# Designing an antibody Fv against a Roseomonas MarR family protein

Target, a MarR family protein from Roseomonas: MTVENLMVLLKVAQNPDIRQSDLAKDMEMSPSVSSRNIAELSEVKLHGQPGLGFLDSRPDIMDRRHKQLSLTKDGEKFVSRLEAVVD

Starting Fv, with heavy chain (HC) and light chain (LC) each numbered sequentially: VH: EVQLVQSGAEVKKPGSSVKVSCKASGYTFTRYDINWVRQAPGQGLEWMGEIDLNTGTTFYAQKFQGRVTITADKSTSTAYMELSSLRSEDTAVYYCARSAGRLLTRFVLKYWGQGTTVTVSS VL: DIQMTQSPSSLSASVGDRVTITCRISENYHIRLAWYQQKPGKAPKLLIYAFDLQADGVPSRFSGSGSGTDFTLTISSLQPEDFATYYCQHGRRGLITFGQGTKLEIK

Predicted starting complex, target first:
Amino acid sequence: MTVENLMVLLKVAQNPDIRQSDLAKDMEMSPSVSSRNIAELSEVKLHGQPGLGFLDSRPDIMDRRHKQLSLTKDGEKFVSRLEAVVD
Amino acid sequence: EVQLVQSGAEVKKPGSSVKVSCKASGYTFTRYDINWVRQAPGQGLEWMGEIDLNTGTTFYAQKFQGRVTITADKSTSTAYMELSSLRSEDTAVYYCARSAGRLLTRFVLKYWGQGTTVTVSS
Amino acid sequence: DIQMTQSPSSLSASVGDRVTITCRISENYHIRLAWYQQKPGKAPKLLIYAFDLQADGVPSRFSGSGSGTDFTLTISSLQPEDFATYYCQHGRRGLITFGQGTKLEIK
């Protein structure tokens, strides 16, 4: 897990259901960089390799051109453990 | 070391108000929420409300809405809970508690004060 | 409002027993469920958060589990110092709720 992965994960933890495009803007990432980090944090990476399984991506019901991000159960546990360590 | 130290026991008459203090130390006061929880004799824990010390925003349990006021003084790192229109059923131990974290553990209560006994009797 | 039901309300057990306390919530908040231990005259102590993560310094005999709306606290081998009342708790912004408590007595 890279530092950039961790920053993306924490951003989603702070902003449930954040749009992928808004995440990229907030973090000053290109679309390719944001997509790579999201894939690495998701259940399945590019080329079908397993990712970390901390993020879900779903189309926005109100506007299907946009994808929304949320934490998986494993992602929530990981962030919760991290919060306990940094206290 | 994180510590929450509360004000001393109080005896109050029905219809009056009580204000309990909670002095925090060992961490940056404004980074974590303070919650207030009470426990009547022989009874369970009852959440009263919280203050987000970064924004000053408060949230109250519906049961106490209109009677409870939670405030803080950032310069002394002290939170306060005031309960008005006291009745005998408000006799309880009152606790302050700090959240465990700022994100997903925000509503987990990790550090607790020693408790303040408030007795309401005629 | 979120309803939480702990069971049993009280129980007696012997040192070395496996003890299970159950908490049912009216909505699915499994990630935010916590367990607390409270001894007479003392403030509550956090045992478990995120339904199955141990807090620092909590003995390994305490474990949490659950899914959906049903959650359990298990003490795998009861010790004399485990005499206490146990509370489950869930929380979200503006709404923190405790179960009624389970009083555990050691025979």

All structures and binding effects here are predicted by computer rather than measured experimentally.

## HC Arg102Thr and Leu103Arg

Problem: Both CDR-H3 residues hydrogen-bond to target Glu83 through their backbones, and Leu103 packs against target Gln14 and Glu83. What happens with threonine at 102 and arginine at 103?

Solution: Predicted affinity falls sharply, so the starting design remains the baseline. No reliable pose emerges, leaving the cause unclear.

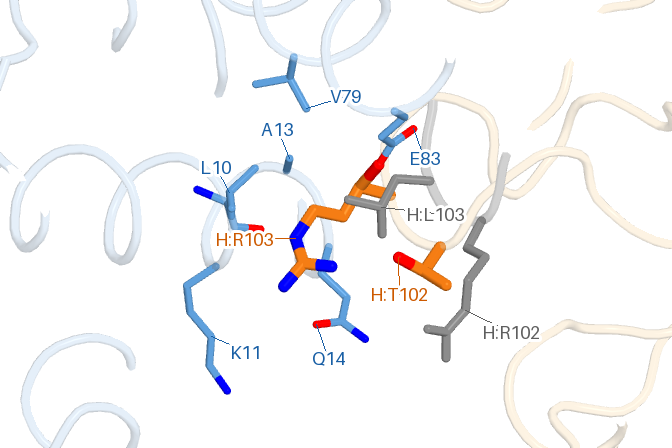
HC Arg102Thr and Leu103Arg (old side chains gray, new orange), with target residues including Gln14 and Glu83 in blue. Only one of the repeated predictions is pictured each time, with dashes for its possible hydrogen bonds; a bond that most other predictions lack is treated as absent in the text.

## HC Asp33Ser and Leu103Ile

Problem: HC Asp33, which has no stable target contact, becomes serine. HC Leu103, against target Gln14 and Glu83, becomes isoleucine. What follows?

Solution: Predicted affinity holds level, and the baseline stays. HC Ile103 and Leu104 both gain packing against target Ala13, without net benefit.

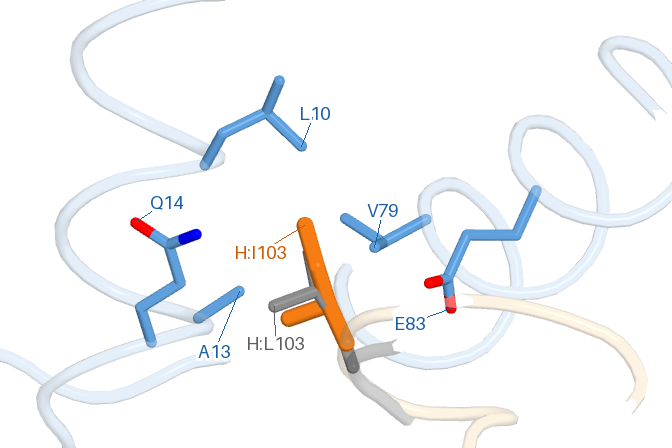
HC Leu103Ile near target Ala13, Gln14 and Glu83.

## HC Leu103Ile

Problem: What does the same swap beside target Gln14 and Glu83 do alone?

Solution: Predicted affinity rises, making this the new baseline. Ile103 keeps leucine's contacts and adds target Ala13, so its branching probably fits better. Asp33Ser apparently offset that gain.

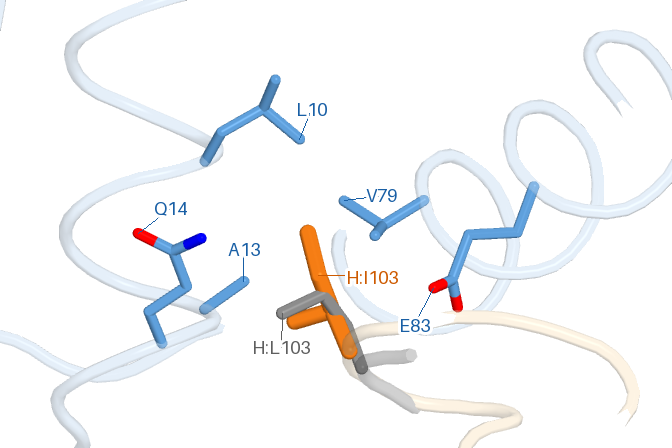
HC Leu103Ile with target Leu10, Ala13, Gln14, Val79 and Glu83.

## LC Ile31Val

Problem: In this baseline, Ile31 of CDR-L1 rests against target Glu76 and Lys77. How does valine, one carbon smaller, compare?

Solution: It underperforms badly in silico and is dropped. Val31 makes no lasting contact, the pose moves, and HC Lys110 and Tyr111 lose their bonds to target Asp87. Isoleucine's reach may steady this docking arrangement.

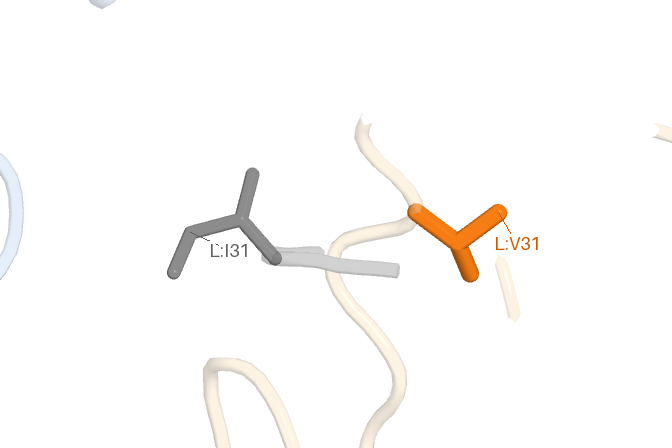
LC Ile31Val, with the old binder overlaid on the new pose.

## HC Tyr32Arg and LC Ile31Val

Problem: HC Tyr32 in CDR-H1 grazes target Asp87, while LC Ile31 meets target Glu76 and Lys77. What if they become arginine and valine?

Solution: Predicted affinity decreases, and neither swap is kept. Arg32 hydrogen-bonds to the target's Val86 backbone, while Val31 again lacks contact. The loss is milder than with valine alone, suggesting partial compensation.

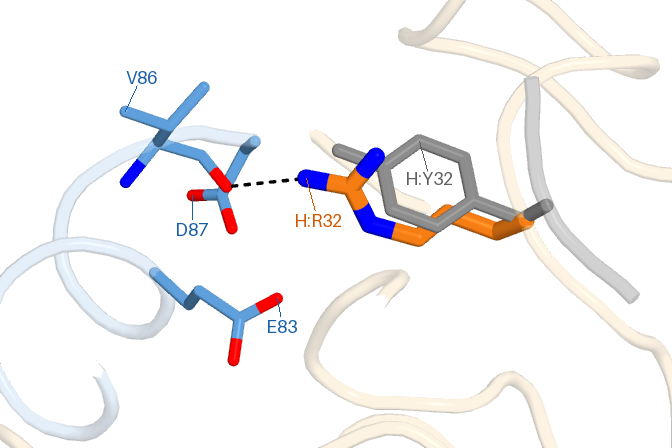
HC Tyr32Arg near target Glu83, Val86 and Asp87.

## LC His30Ser

Problem: His30 in CDR-L1 lies against target Lys73. What does a small serine do here?

Solution: Predicted binding is essentially unchanged, and histidine stays. Serine gives up the contact, which seems dispensable in this baseline.

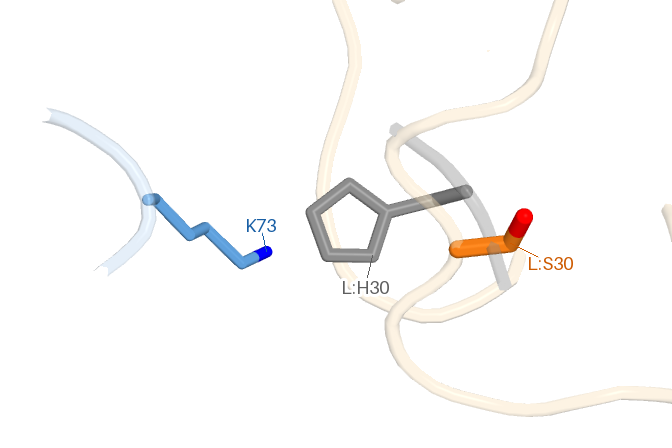
LC His30Ser beside target Lys73.

## HC Gly101Arg and Leu104Val

Problem: In CDR-H3, Gly101 brushes target Glu83, while Leu104 packs against target Glu76 and Val79 and bonds to Glu83 through its backbone. How do arginine and valine fare?

Solution: The pair is predicted to diminish binding greatly and is discarded. The pose shifts, with Val104 against target Val79 and Ser80. Arg101 forms a salt bridge to target Asp87, but HC Arg98 and Lys110 lose theirs. The new arginine may displace existing partners, though either swap could be responsible.

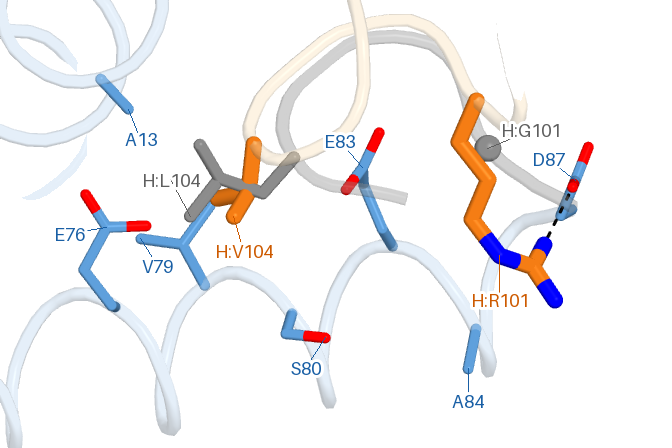
HC Gly101Arg and Leu104Val with target Val79, Ser80, Glu83 and Asp87.

## HC Thr105Gly

Problem: Thr105 in CDR-H3 sits against target Ser80 and hydrogen-bonds to target Glu83 through both backbone and side chain. What if glycine replaces it?

Solution: Predicted affinity falls steeply, so the baseline stands. Gly105 only skims Glu83, and in the altered pose HC Arg98, Lys110 and Tyr111 lose their bonds to target Asp87. Glycine's flexibility and lack of bulk probably unsettle the loop.

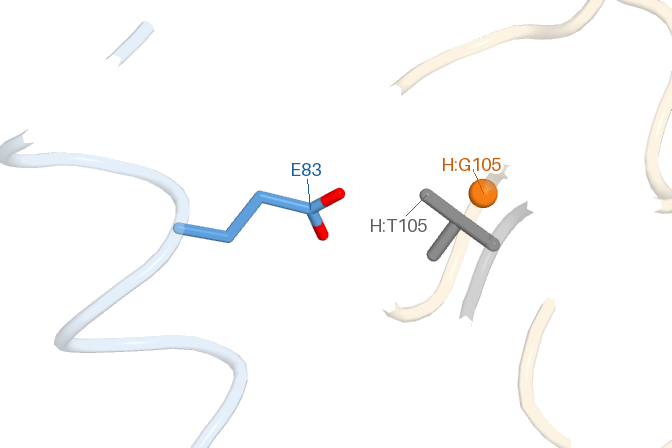
HC Thr105Gly near target Glu83, with the old binder overlaid on the new pose.

## LC Ile31Tyr

Problem: LC Ile31 touches target Glu76 and Lys77. What about a larger, aromatic tyrosine?

Solution: The design ties in silico and is not adopted. Tyr31 packs against target Lys73 and Glu76, perhaps supplying the reach that valine lacks.

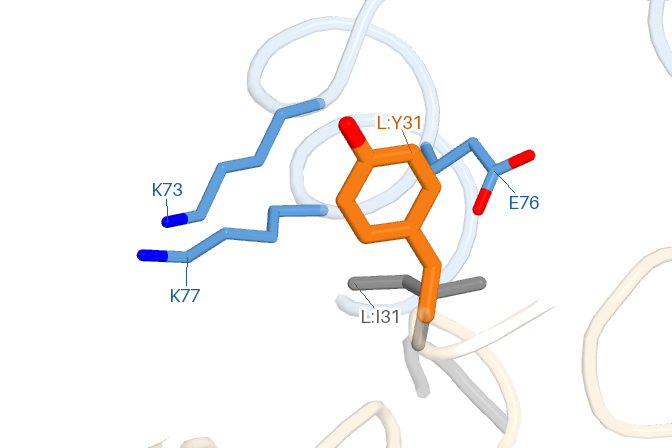
LC Ile31Tyr with target Lys73, Glu76 and Lys77.

## LC Tyr49Arg

Problem: Framework residue LC Tyr49 leans on target Ser80. What comes of trading its ring for a charged arginine?

Solution: Predicted affinity decreases greatly, and tyrosine stays. Arg49 finds no steady partner, and the binder moves, losing its salt bridges to target Asp87. The flat ring likely supports the binder against this helix.

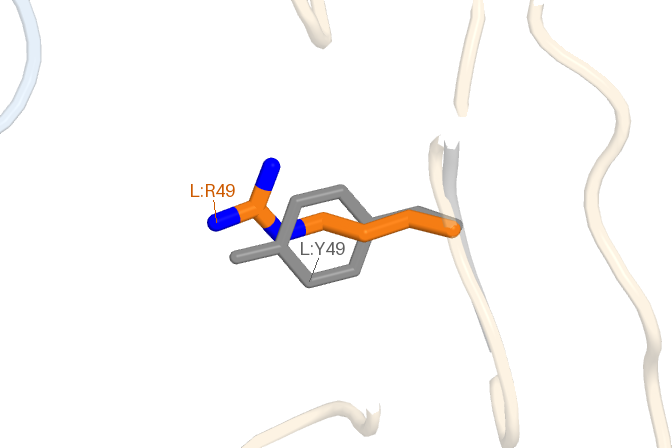
LC Tyr49Arg, with the old binder overlaid on the new pose.

## HC Tyr32Arg and LC Phe51Tyr

Problem: HC Tyr32 scarcely reaches target Asp87, and Phe51 in CDR-L2 packs against target Lys77. What do arginine and tyrosine bring?

Solution: The design underperforms in silico and is set aside. Arg32 bonds to the target's Val86 backbone, and Tyr51 keeps its packing while adding a hydrogen bond to Lys77. These contacts do not explain the decline.

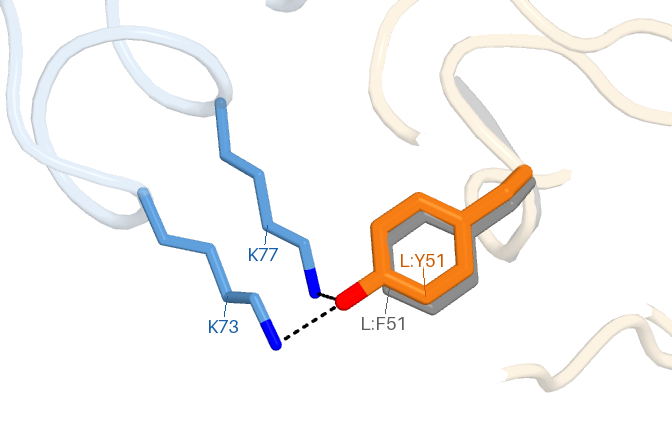
LC Phe51Tyr near target Lys73 and Lys77.

## HC Tyr111Lys

Problem: Tyr111 in CDR-H3 hydrogen-bonds to target Asp87. How does a positive lysine suit this acidic partner?

Solution: Predicted affinity falls, so tyrosine remains. Lys111 hardly meets Asp87. The rigid ring probably positions a bonding group better than a flexible chain does.

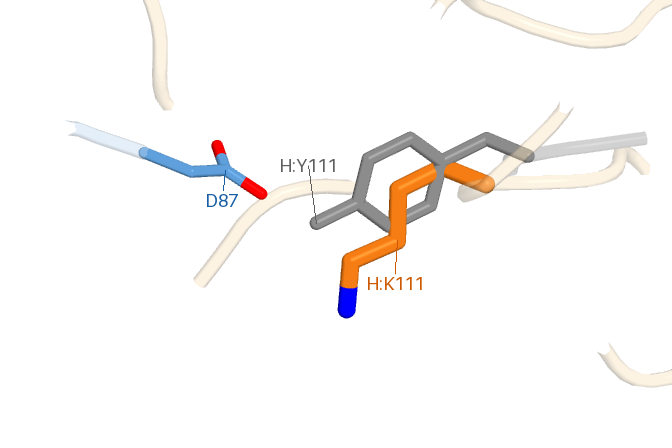
HC Tyr111Lys beside target Asp87.

## HC Thr105Leu and LC Phe51Thr

Problem: HC Thr105 contacts target Ser80 and hydrogen-bonds to Glu83, while LC Phe51 lies against target Lys77. What happens with leucine and threonine, respectively?

Solution: The pair is predicted to boost binding and becomes the baseline. Leu105 keeps the backbone bond and packs across target Ser80, Glu83 and Ala84, while Thr51 has no stable contact. LC Arg32 gains a salt bridge to target Glu76, LC Tyr49 reaches Ala84, and LC Ile31 disengages. Broader helix packing may explain the gain, but neither swap is tested alone.

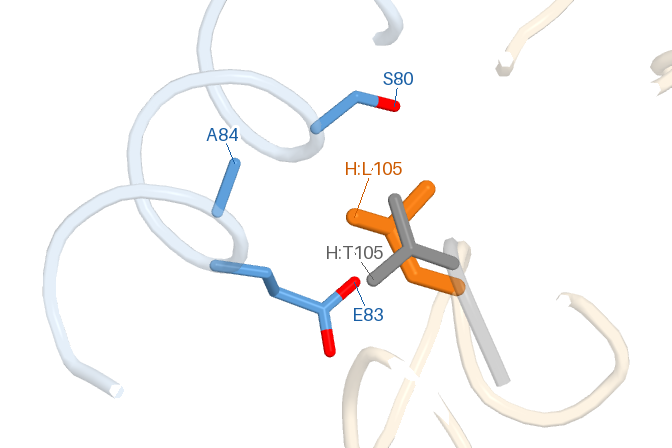
HC Thr105Leu with target Ser80, Glu83 and Ala84.

## LC His30Ser and Ile31Val

Problem: LC His30 now just brushes target Asp17 and Glu76, and LC Ile31 has no steady contact. What do serine and valine do together?

Solution: Predicted affinity decreases, and the baseline holds. Ser30 grazes target Lys73 and Glu76. Val31 packs against both and Lys77, with a backbone bond to Glu76, so the contacts leave the loss unexplained.

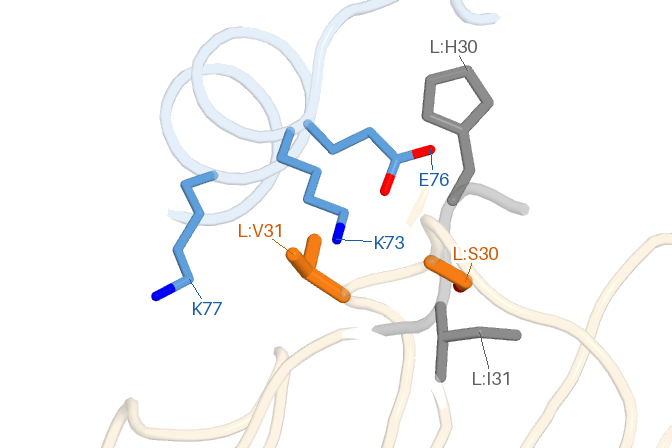
LC His30Ser and Ile31Val near target Lys73, Glu76 and Lys77, with the old binder overlaid on the new pose.

## LC Ile31Val on the current baseline

Problem: What if the disengaged LC Ile31 alone becomes valine?

Solution: Predicted affinity barely moves, and isoleucine stays. Val31 also lacks stable contact, so size here probably matters less than before. The preceding loss thus seems to involve His30Ser, alone or in combination.

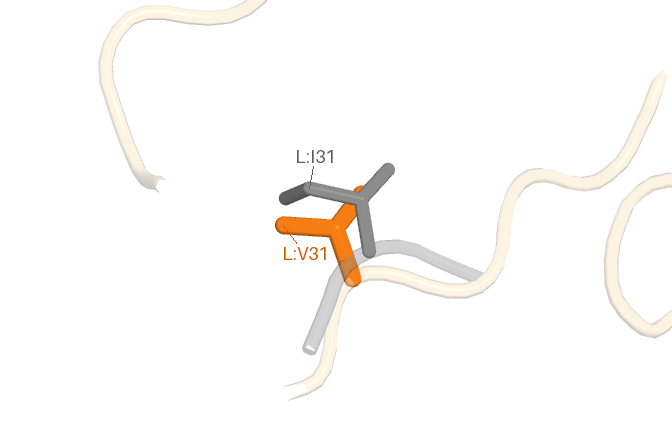
LC Ile31Val, with no target residue near enough to draw.

## HC Tyr111Leu and LC Asp52Leu

Problem: HC Tyr111 packs against and hydrogen-bonds to target Asp87, while Asp52 in CDR-L2 forms a salt bridge with target Lys77. What if both become leucine?

Solution: The design underperforms severely in silico and is rejected. Leu111 loses contact, and Leu52 only skims Lys77. Nonpolar side chains cannot replace these polar bonds, a likely cause, though each swap's share is unknown.

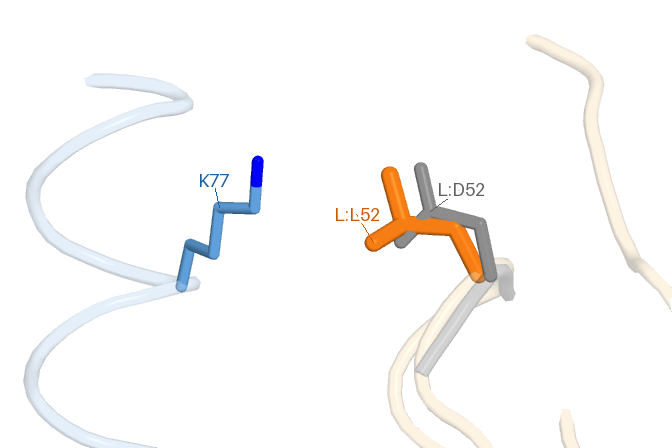
LC Asp52Leu beside target Lys77.

## HC Tyr32Phe and LC Arg32Tyr

Problem: HC Tyr32 lightly touches target Asp87, and LC Arg32 pairs with target Glu76. How do phenylalanine and tyrosine compare?

Solution: Predicted binding is about the same, and the baseline is retained. LC Tyr32 forfeits the salt bridge, but HC Phe32 and Val2 pack against Asp87, and LC Ile31 regains Glu76. Gains and losses may cancel.

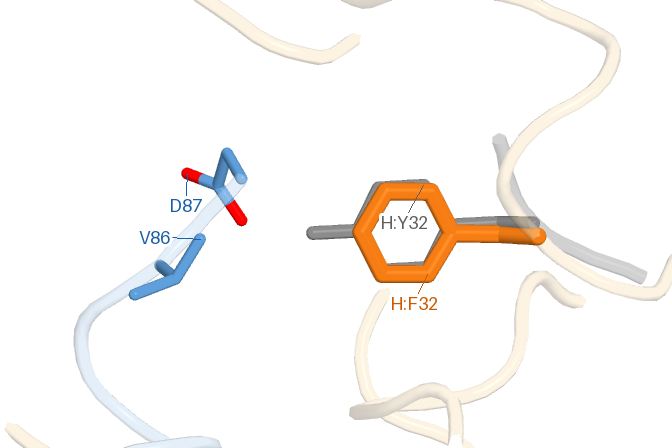
HC Tyr32Phe near target Val86 and Asp87.

## The final design

The best design carries HC Leu103Ile, HC Thr105Leu and LC Phe51Thr. It far outperforms the start in silico, with moderate confidence in the modelled interface.

Final sequence: VH: EVQLVQSGAEVKKPGSSVKVSCKASGYTFTRYDINWVRQAPGQGLEWMGEIDLNTGTTFYAQKFQGRVTITADKSTSTAYMELSSLRSEDTAVYYCARSAGRILLRFVLKYWGQGTTVTVSS VL: DIQMTQSPSSLSASVGDRVTITCRISENYHIRLAWYQQKPGKAPKLLIYATDLQADGVPSRFSGSGSGTDFTLTISSLQPEDFATYYCQHGRRGLITFGQGTKLEIK

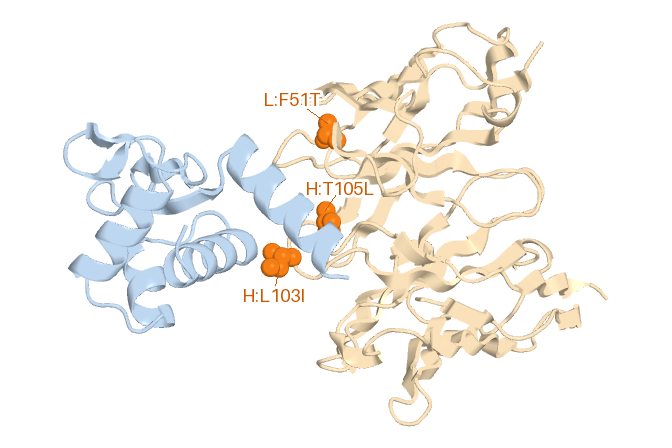
The final complex, with the target pale blue, the binder pale orange and changed side chains as orange spheres.

## What this target wants

The predictions favor a CDR-H3 whose backbone at HC 102–105 hydrogen-bonds to target Glu83, surrounded by sizeable hydrophobic side chains. HC Ile103 meets target Ala13 and Gln14, HC Leu104 reaches target Leu71 and Val79, and HC Leu105, tested only alongside LC Thr51, joins aromatic LC Tyr49 over target Ser80 and Ala84.

Around this core, they favor polar partners: HC Arg98 and Tyr111 for target Asp87, and probably acidic LC Asp52 for target Lys77. The needs of LC 30 and 31 depend on the surrounding design.

They disfavor glycine at HC 105, arginine at LC 49 and lysine at HC 111. Designs adding arginine at HC 32, 101 or 103 also underperform in silico, though always alongside another swap. Added contacts alone do not ensure higher predicted affinity, especially when the pose shifts and existing bonds to Asp87 are lost.